The target is a bacterial N-acetylmuramoyl-L-alanine amidase.

Target sequence: MESSKDEYLPREIKLLVIHCSATRCNGSFPVERLRECHLQRGFRDIGYHFYITRDGVLHHCRPVSEIGAHVRGFNRHSIGICYEGGLDENGKPADTRTTAQRFALLDLLTILKHQYPEAQIAGHYQLSATIHKACPCYDPRKEYSGL

Starting minibinder sequence: VSEEDEYQRLYDRGYDEARRLAGGNLARVDAFFDQIEAEAESMTVEQFEAALQAFIDELRAEQ

A model of the two together, with the target as the first chain:
Amino acid sequence: MESSKDEYLPREIKLLVIHCSATRCNGSFPVERLRECHLQRGFRDIGYHFYITRDGVLHHCRPVSEIGAHVRGFNRHSIGICYEGGLDENGKPADTRTTAQRFALLDLLTILKHQYPEAQIAGHYQLSATIHKACPCYDPRKEYSGL
Amino acid sequence: VSEEDEYQRLYDRGYDEARRLAGGNLARVDAFFDQIEAEAESMTVEQFEAALQAFIDELRAEQ
Repeated sequence: MESSKDEYLPREIKLLVIHCSATRCNGSFPVERLRECHLQRGFRDIGYHFYITRDGVLHHCRPVSEIGAHVRGFNRHSIGICYEGGLDENGKPADTRTTAQRFALLDLLTILKHQYPEAQIAGHYQLSATIHKACPCYDPRKEYSGL
Repeated sequence: VSEEDEYQRLYDRGYDEARRLAGGNLARVDAFFDQIEAEAESMTVEQFEAALQAFIDELRAEQ
């Protein structure tokens, strides 16, 4: 009853982290399925702050004021942004972003960099040498180096 | 259930409980979890669970 977002201290944001849902580009993974999956894993809610479906629609998930659940060791001072996809039709890692998703990611990151000018943009796999994943299946540090 | 999922489940529940017990001293809760996150790659889930339980017990004893 008393757990209000008004009681949280403002979070310092140092990282904007890009993920993919690791789903095939010819399938569908709507935000309600993502939420159901994360609840079944024991999370309080979707672990990401933003989710961008293949049609380029931006879905607001956890409020930015709340700590996400998207990368162990990097959640407290980051924003987690996930796009639907990351696997080709055969289940192999690939940059499956639609044109609409590419624009939505760029628009969102531009807004967030304006709000958090010191925050660095990185992909999930780029956060630590110990992370051996293809997620998000492209190179956000390179792609967004001009922001 | 993976070890990462177990870690995050403990984290979500522990953070909520610690905030509830700390009253207005949310900075103390945040300092503890900042330390936990700084050590996350070298800490086992069992070590995290033990540290979290000790912190929660300390907060309860201060009620």

All structures and binding effects here are computed predictions rather than laboratory measurements.

Problem: Predict the direction in which E37→F and A40→K, in the binder's second helix, shift affinity.

Solution: Downward; predicted affinity drops sharply. In the starting baseline, E37 lies against the target's G73–R76 loop and hydrogen-bonds to its backbone, while A40's backbone bonds to target R72. The mutant cannot be placed reliably. Phenylalanine cannot replace glutamate's hydrogen bonds, though either mutation could be responsible.

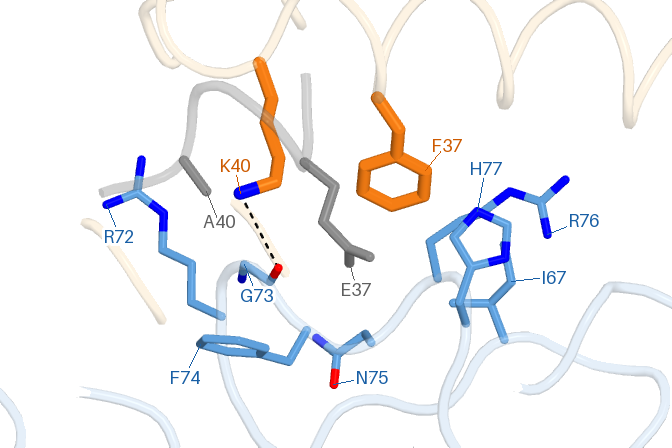
E37→F and A40→K are shown near target R72–H77, with old side chains gray, new ones orange and target residues blue. Only one of the repeated predictions is pictured each time, with dashes for its possible hydrogen bonds; the text goes by what most predictions agree on, which may be fewer bonds.

Problem: Is E37→L a neutral change as far as binding goes?

Solution: No, it is predicted to be highly detrimental. No dependable binding arrangement emerges. Leucine is roughly glutamate's size but nonpolar, which suggests that the backbone of target N75 and R76 needs a polar partner here.

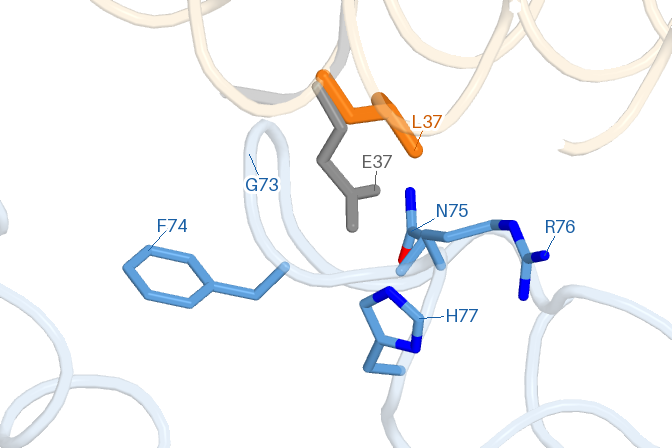
E37→L is shown beside target G73–H77.

Problem: Is this binder improved by Q8→D and R19→K, in its first helix?

Solution: It appears not; predicted binding hardly changes, and the baseline stays. Like glutamine, D8 touches target F43 and A69 and hydrogen-bonds to target N75. K19 gives up arginine's contacts with target E7 and Y8, so these may be dispensable.

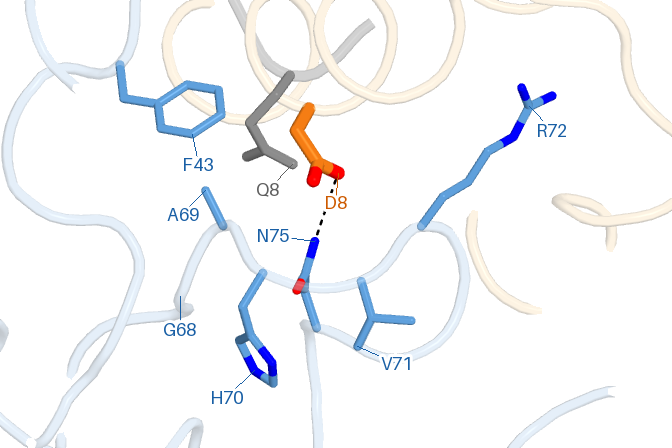
Q8→D is shown with target F43, A69 and N75.

Problem: Which way do Y7→Q and E37→Y shift affinity?

Solution: Downward; computed affinity falls steeply. In the baseline, first-helix Y7 rests against target R72. The mutant's position is uncertain, but losing that ring or crowding the target loop with a tyrosine at binder position 37 could each hurt.

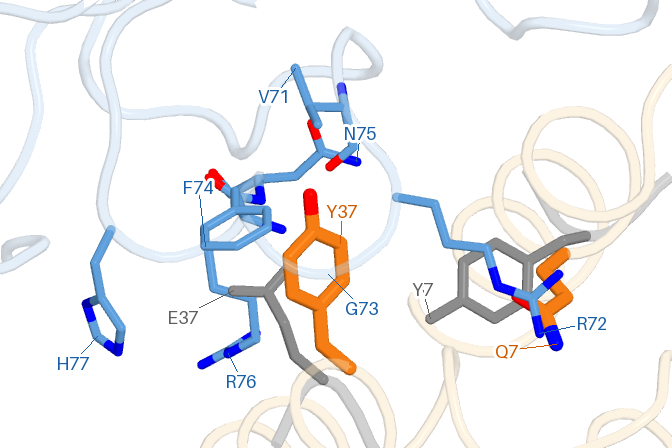
E37→Y and Y7→Q are overlaid on the baseline pose beside target V71–H77.

Problem: Are D16→E and A40→P neutral for binding?

Solution: Yes, they are predicted to be about neutral, and neither is kept. The longer E16 preserves the salt bridge to target R44. P40 retains the backbone bond to target R72 and adds contact with target G73, while other contacts come and go.

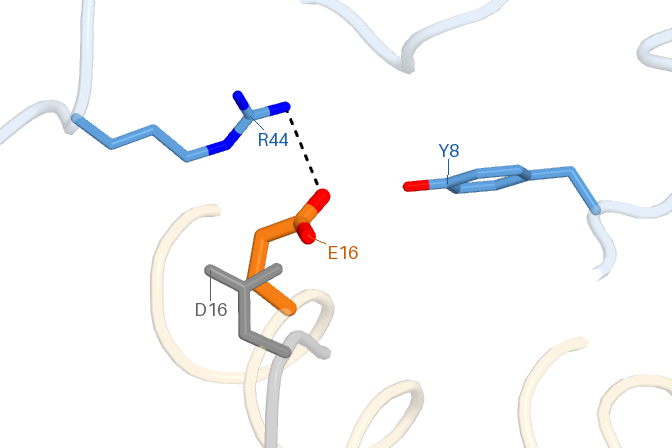
D16→E is shown with target Y8 and R44.

Problem: Is this binder improved by E4→Q and Q8→K?

Solution: It appears not; predicted binding worsens greatly. Baseline E4, in the first helix, only grazes target R72, whereas Q8 sits against target F43, A69 and N75. A long, positive lysine may suit that site poorly, but the mutations come together and yield no trustworthy complex.

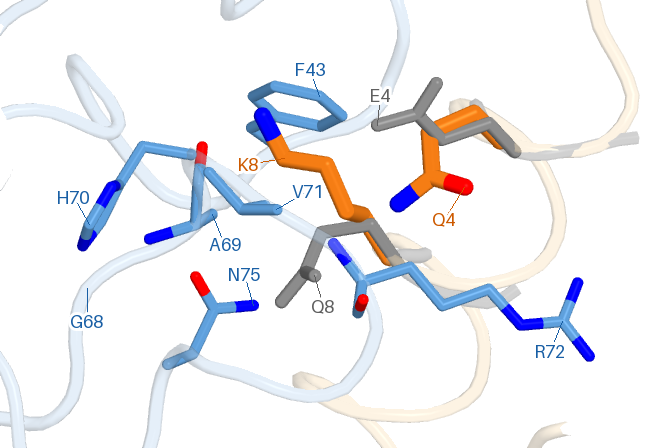
Q8→K and E4→Q are overlaid on the baseline pose near target F43, A69, R72 and N75.

Problem: Predict how D5→N, F33→D and A40→P shift affinity.

Solution: Downward; modelled affinity drops. The mutant's placement is unresolved. N5 lacks the charge behind aspartate's salt bridge to target R41, and D33 removes a second-helix ring that touches target R76. Since P40 is tolerated alongside E16, the other two are likelier causes.

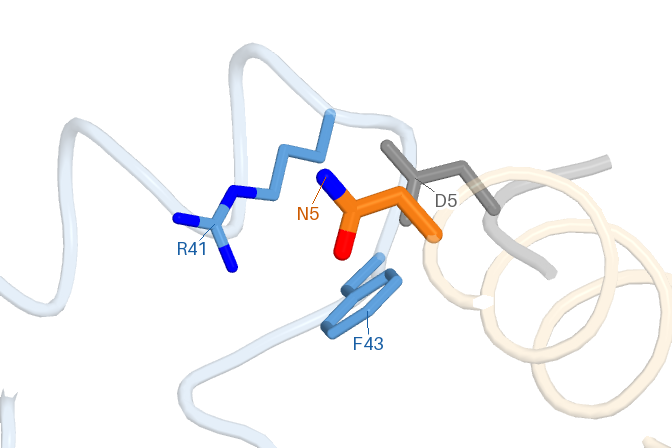
D5→N is shown with target R41 and F43.

Problem: Are R9→E and R19→L neutral changes?

Solution: No, they are predicted to be strongly detrimental. Both remove positive charge from the first helix, where R9 touches target G42 and R19 pairs with target E7. With no reliable model of the mutant complex, the contacts leave this large loss unexplained.

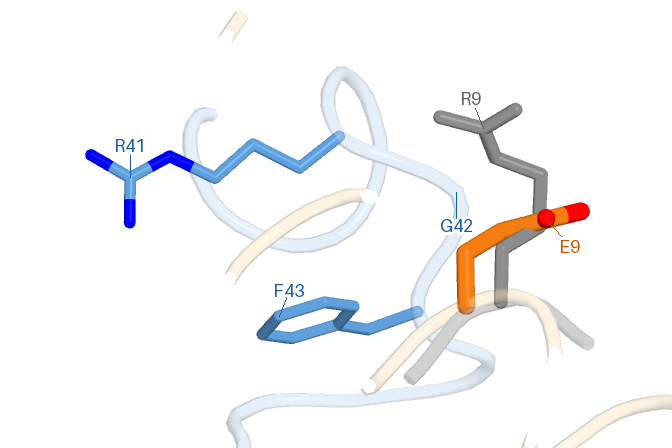
R9→E is shown with target R41, G42 and F43.

Problem: Is this binder improved by D30→Q, in its second helix?

Solution: It appears not; computed binding is about the same, so D30 stays. Glutamine trades the salt bridge to target R76 for contact with target L9 and R76, still hydrogen-bonding to the latter. Charge seems optional here.

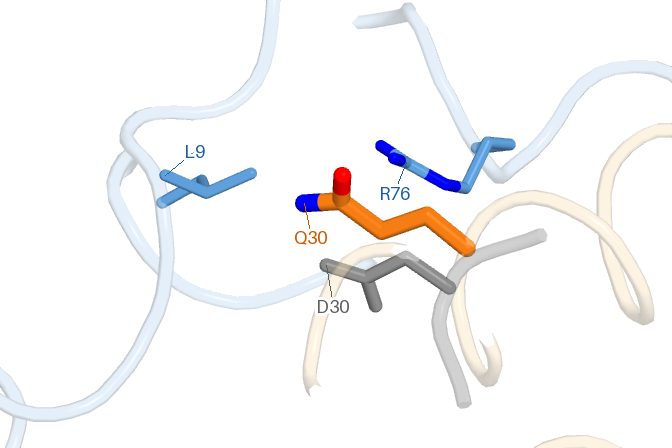
D30→Q is shown with target L9 and R76.

Problem: Predict the direction in which Q8→N shifts affinity.

Solution: Upward; predicted affinity rises greatly, and this mutant becomes the baseline. N8 keeps glutamine's contacts with target F43, A69 and N75. Nearby, binder E3 gains a salt bridge to target R72, and binder E4 gains hydrogen bonds to target H124 and the R72 backbone. The shorter amide may let the first helix settle closer.

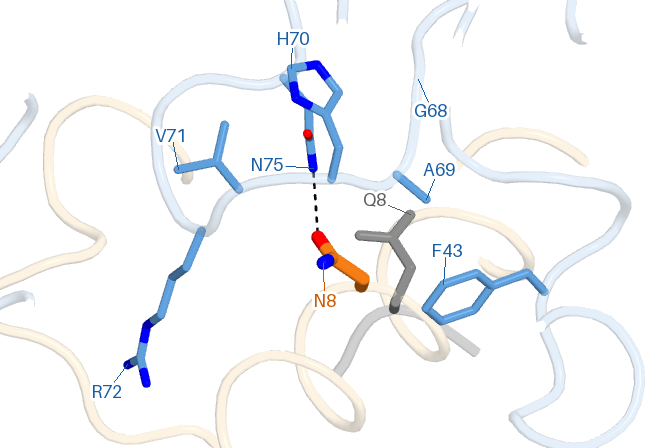
Q8→N is shown with target F43, A69, R72 and N75.

Problem: Are F33→M, D34→N and A40→D neutral for binding?

Solution: No, they are expected to be very detrimental. In the baseline's second helix, F33 brushes target R76, D34 forms a salt bridge with it, and A40's backbone bonds to target R72. Losing D34's charge is one plausible cause, but the mutant has no clear binding position.

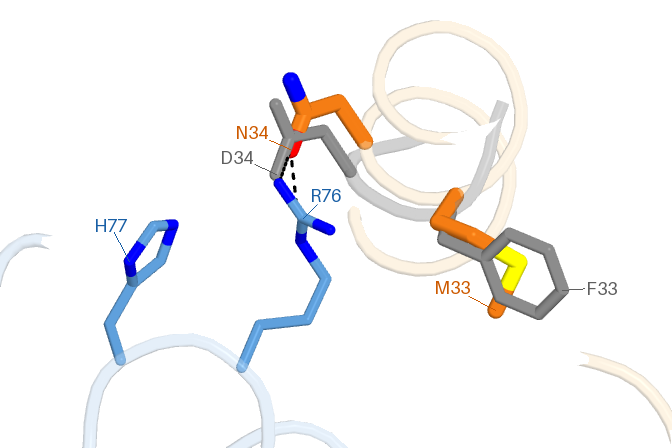
D34→N and F33→M are shown with target R76 and H77.

Problem: Is this binder improved by L26→E and E37→A?

Solution: It appears not; predicted binding worsens severely. Second-helix L26 scarcely reaches target E7, whereas E26 contacts target Y8. A37 loses glutamate's hydrogen bonds and merely skims target G73, probably the more damaging change.

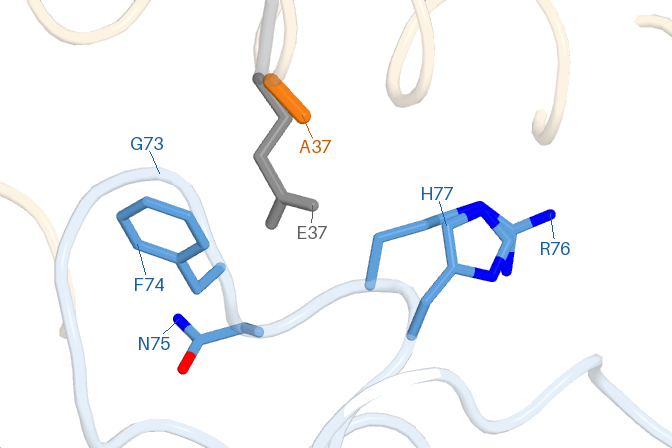
E37→A is shown beside target G73–H77.

Problem: Which way do R13→E and E37→D shift affinity?

Solution: Downward; computed affinity drops. First-helix E13 loses arginine's hydrogen bond to the backbone of target G42. D37 still touches target G73 and R76 but lacks glutamate's bonds to the loop backbone. Either loss could contribute.

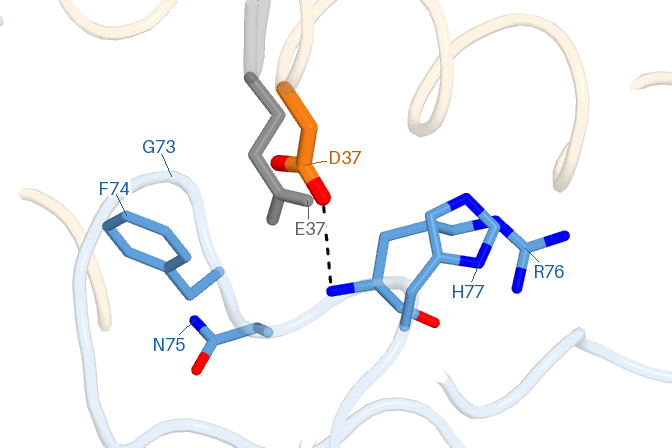
E37→D is shown beside target G73–H77.

Problem: Are E37→D and E41→M neutral as a pair?

Solution: Yes, they are predicted to be about neutral, and the baseline holds. D37 again loses the backbone bonds. In the binder's loop, M41 exchanges a hydrogen bond to target S128 for contact with target R72. Either aspartate costs little or methionine offsets it.

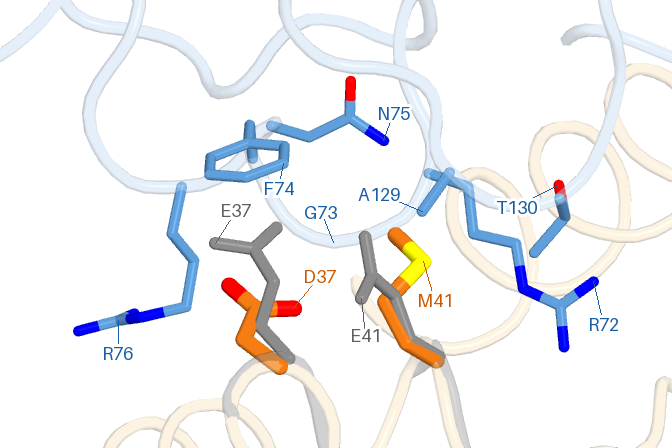
E37→D and E41→M are shown with target R72–R76, A129 and T130.

Problem: Is this binder improved by R19→K and E41→M?

Solution: It appears so; predicted binding improves, and both enter the baseline. K19 loses contacts with target K5 and Y8, while M41 leaves target S128 to lie against target R72 and G73. Methionine's flexible, nonpolar chain may suit that surface, though its effect is not isolated.

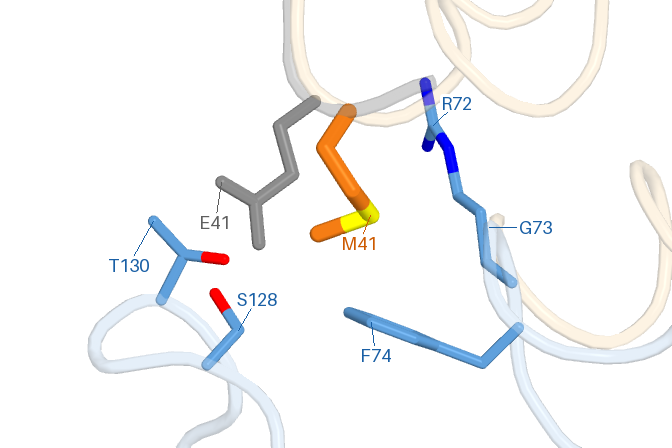
E41→M is shown with target R72, G73 and S128.

Problem: Predict how Y7→W, K19→R and E37→D shift affinity.

Solution: Upward; modelled affinity rises, and all three are kept. W7 offers a larger ring to target R72, and R19, like K19, has no lasting target contact. D37 replaces the loop backbone bonds with a salt bridge to target R76. The ring or the bridge may help, but neither can be credited alone.

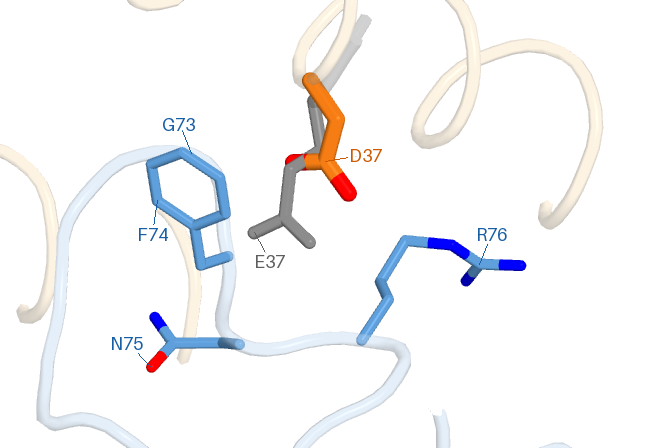
E37→D is shown beside target G73–R76.

The best design overall carries Y7→W, Q8→N, E37→D and E41→M, and is predicted to bind far better than the start.

Final sequence: VSEEDEWNRLYDRGYDEARRLAGGNLARVDAFFDQIDAEAMSMTVEQFEAALQAFIDELRAEQ

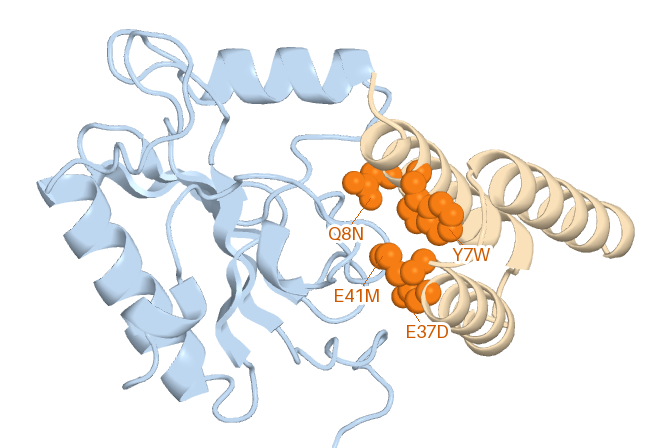
The final complex shows the target in pale blue and the binder in pale orange, with side chains that differ from the start as orange spheres.

The predictions favor acidic side chains facing this target's arginines: binder D5 meets target R41, binder D12 meets target R44 and R62, and binder D30, D34 and D37 surround target R76, although glutamine also serves at 30. The clearest gain comes from a short amide, asparagine, at binder position 8. Around target R72, the favored binder has an aromatic ring at 7, methionine at 41, a hydrogen bond from E4, and backbone bonds from 40 and 43.

Binder position 37 fares best as an acid, with aspartate's value depending on the accompanying mutations. The predictions disfavor leucine there and, with less certain blame, alanine or aromatics. They also argue for caution with lysine at 8, charge reversal at 9 or 13, and removing the acids at 5 or 34 or the ring at 33, each tested only in combination.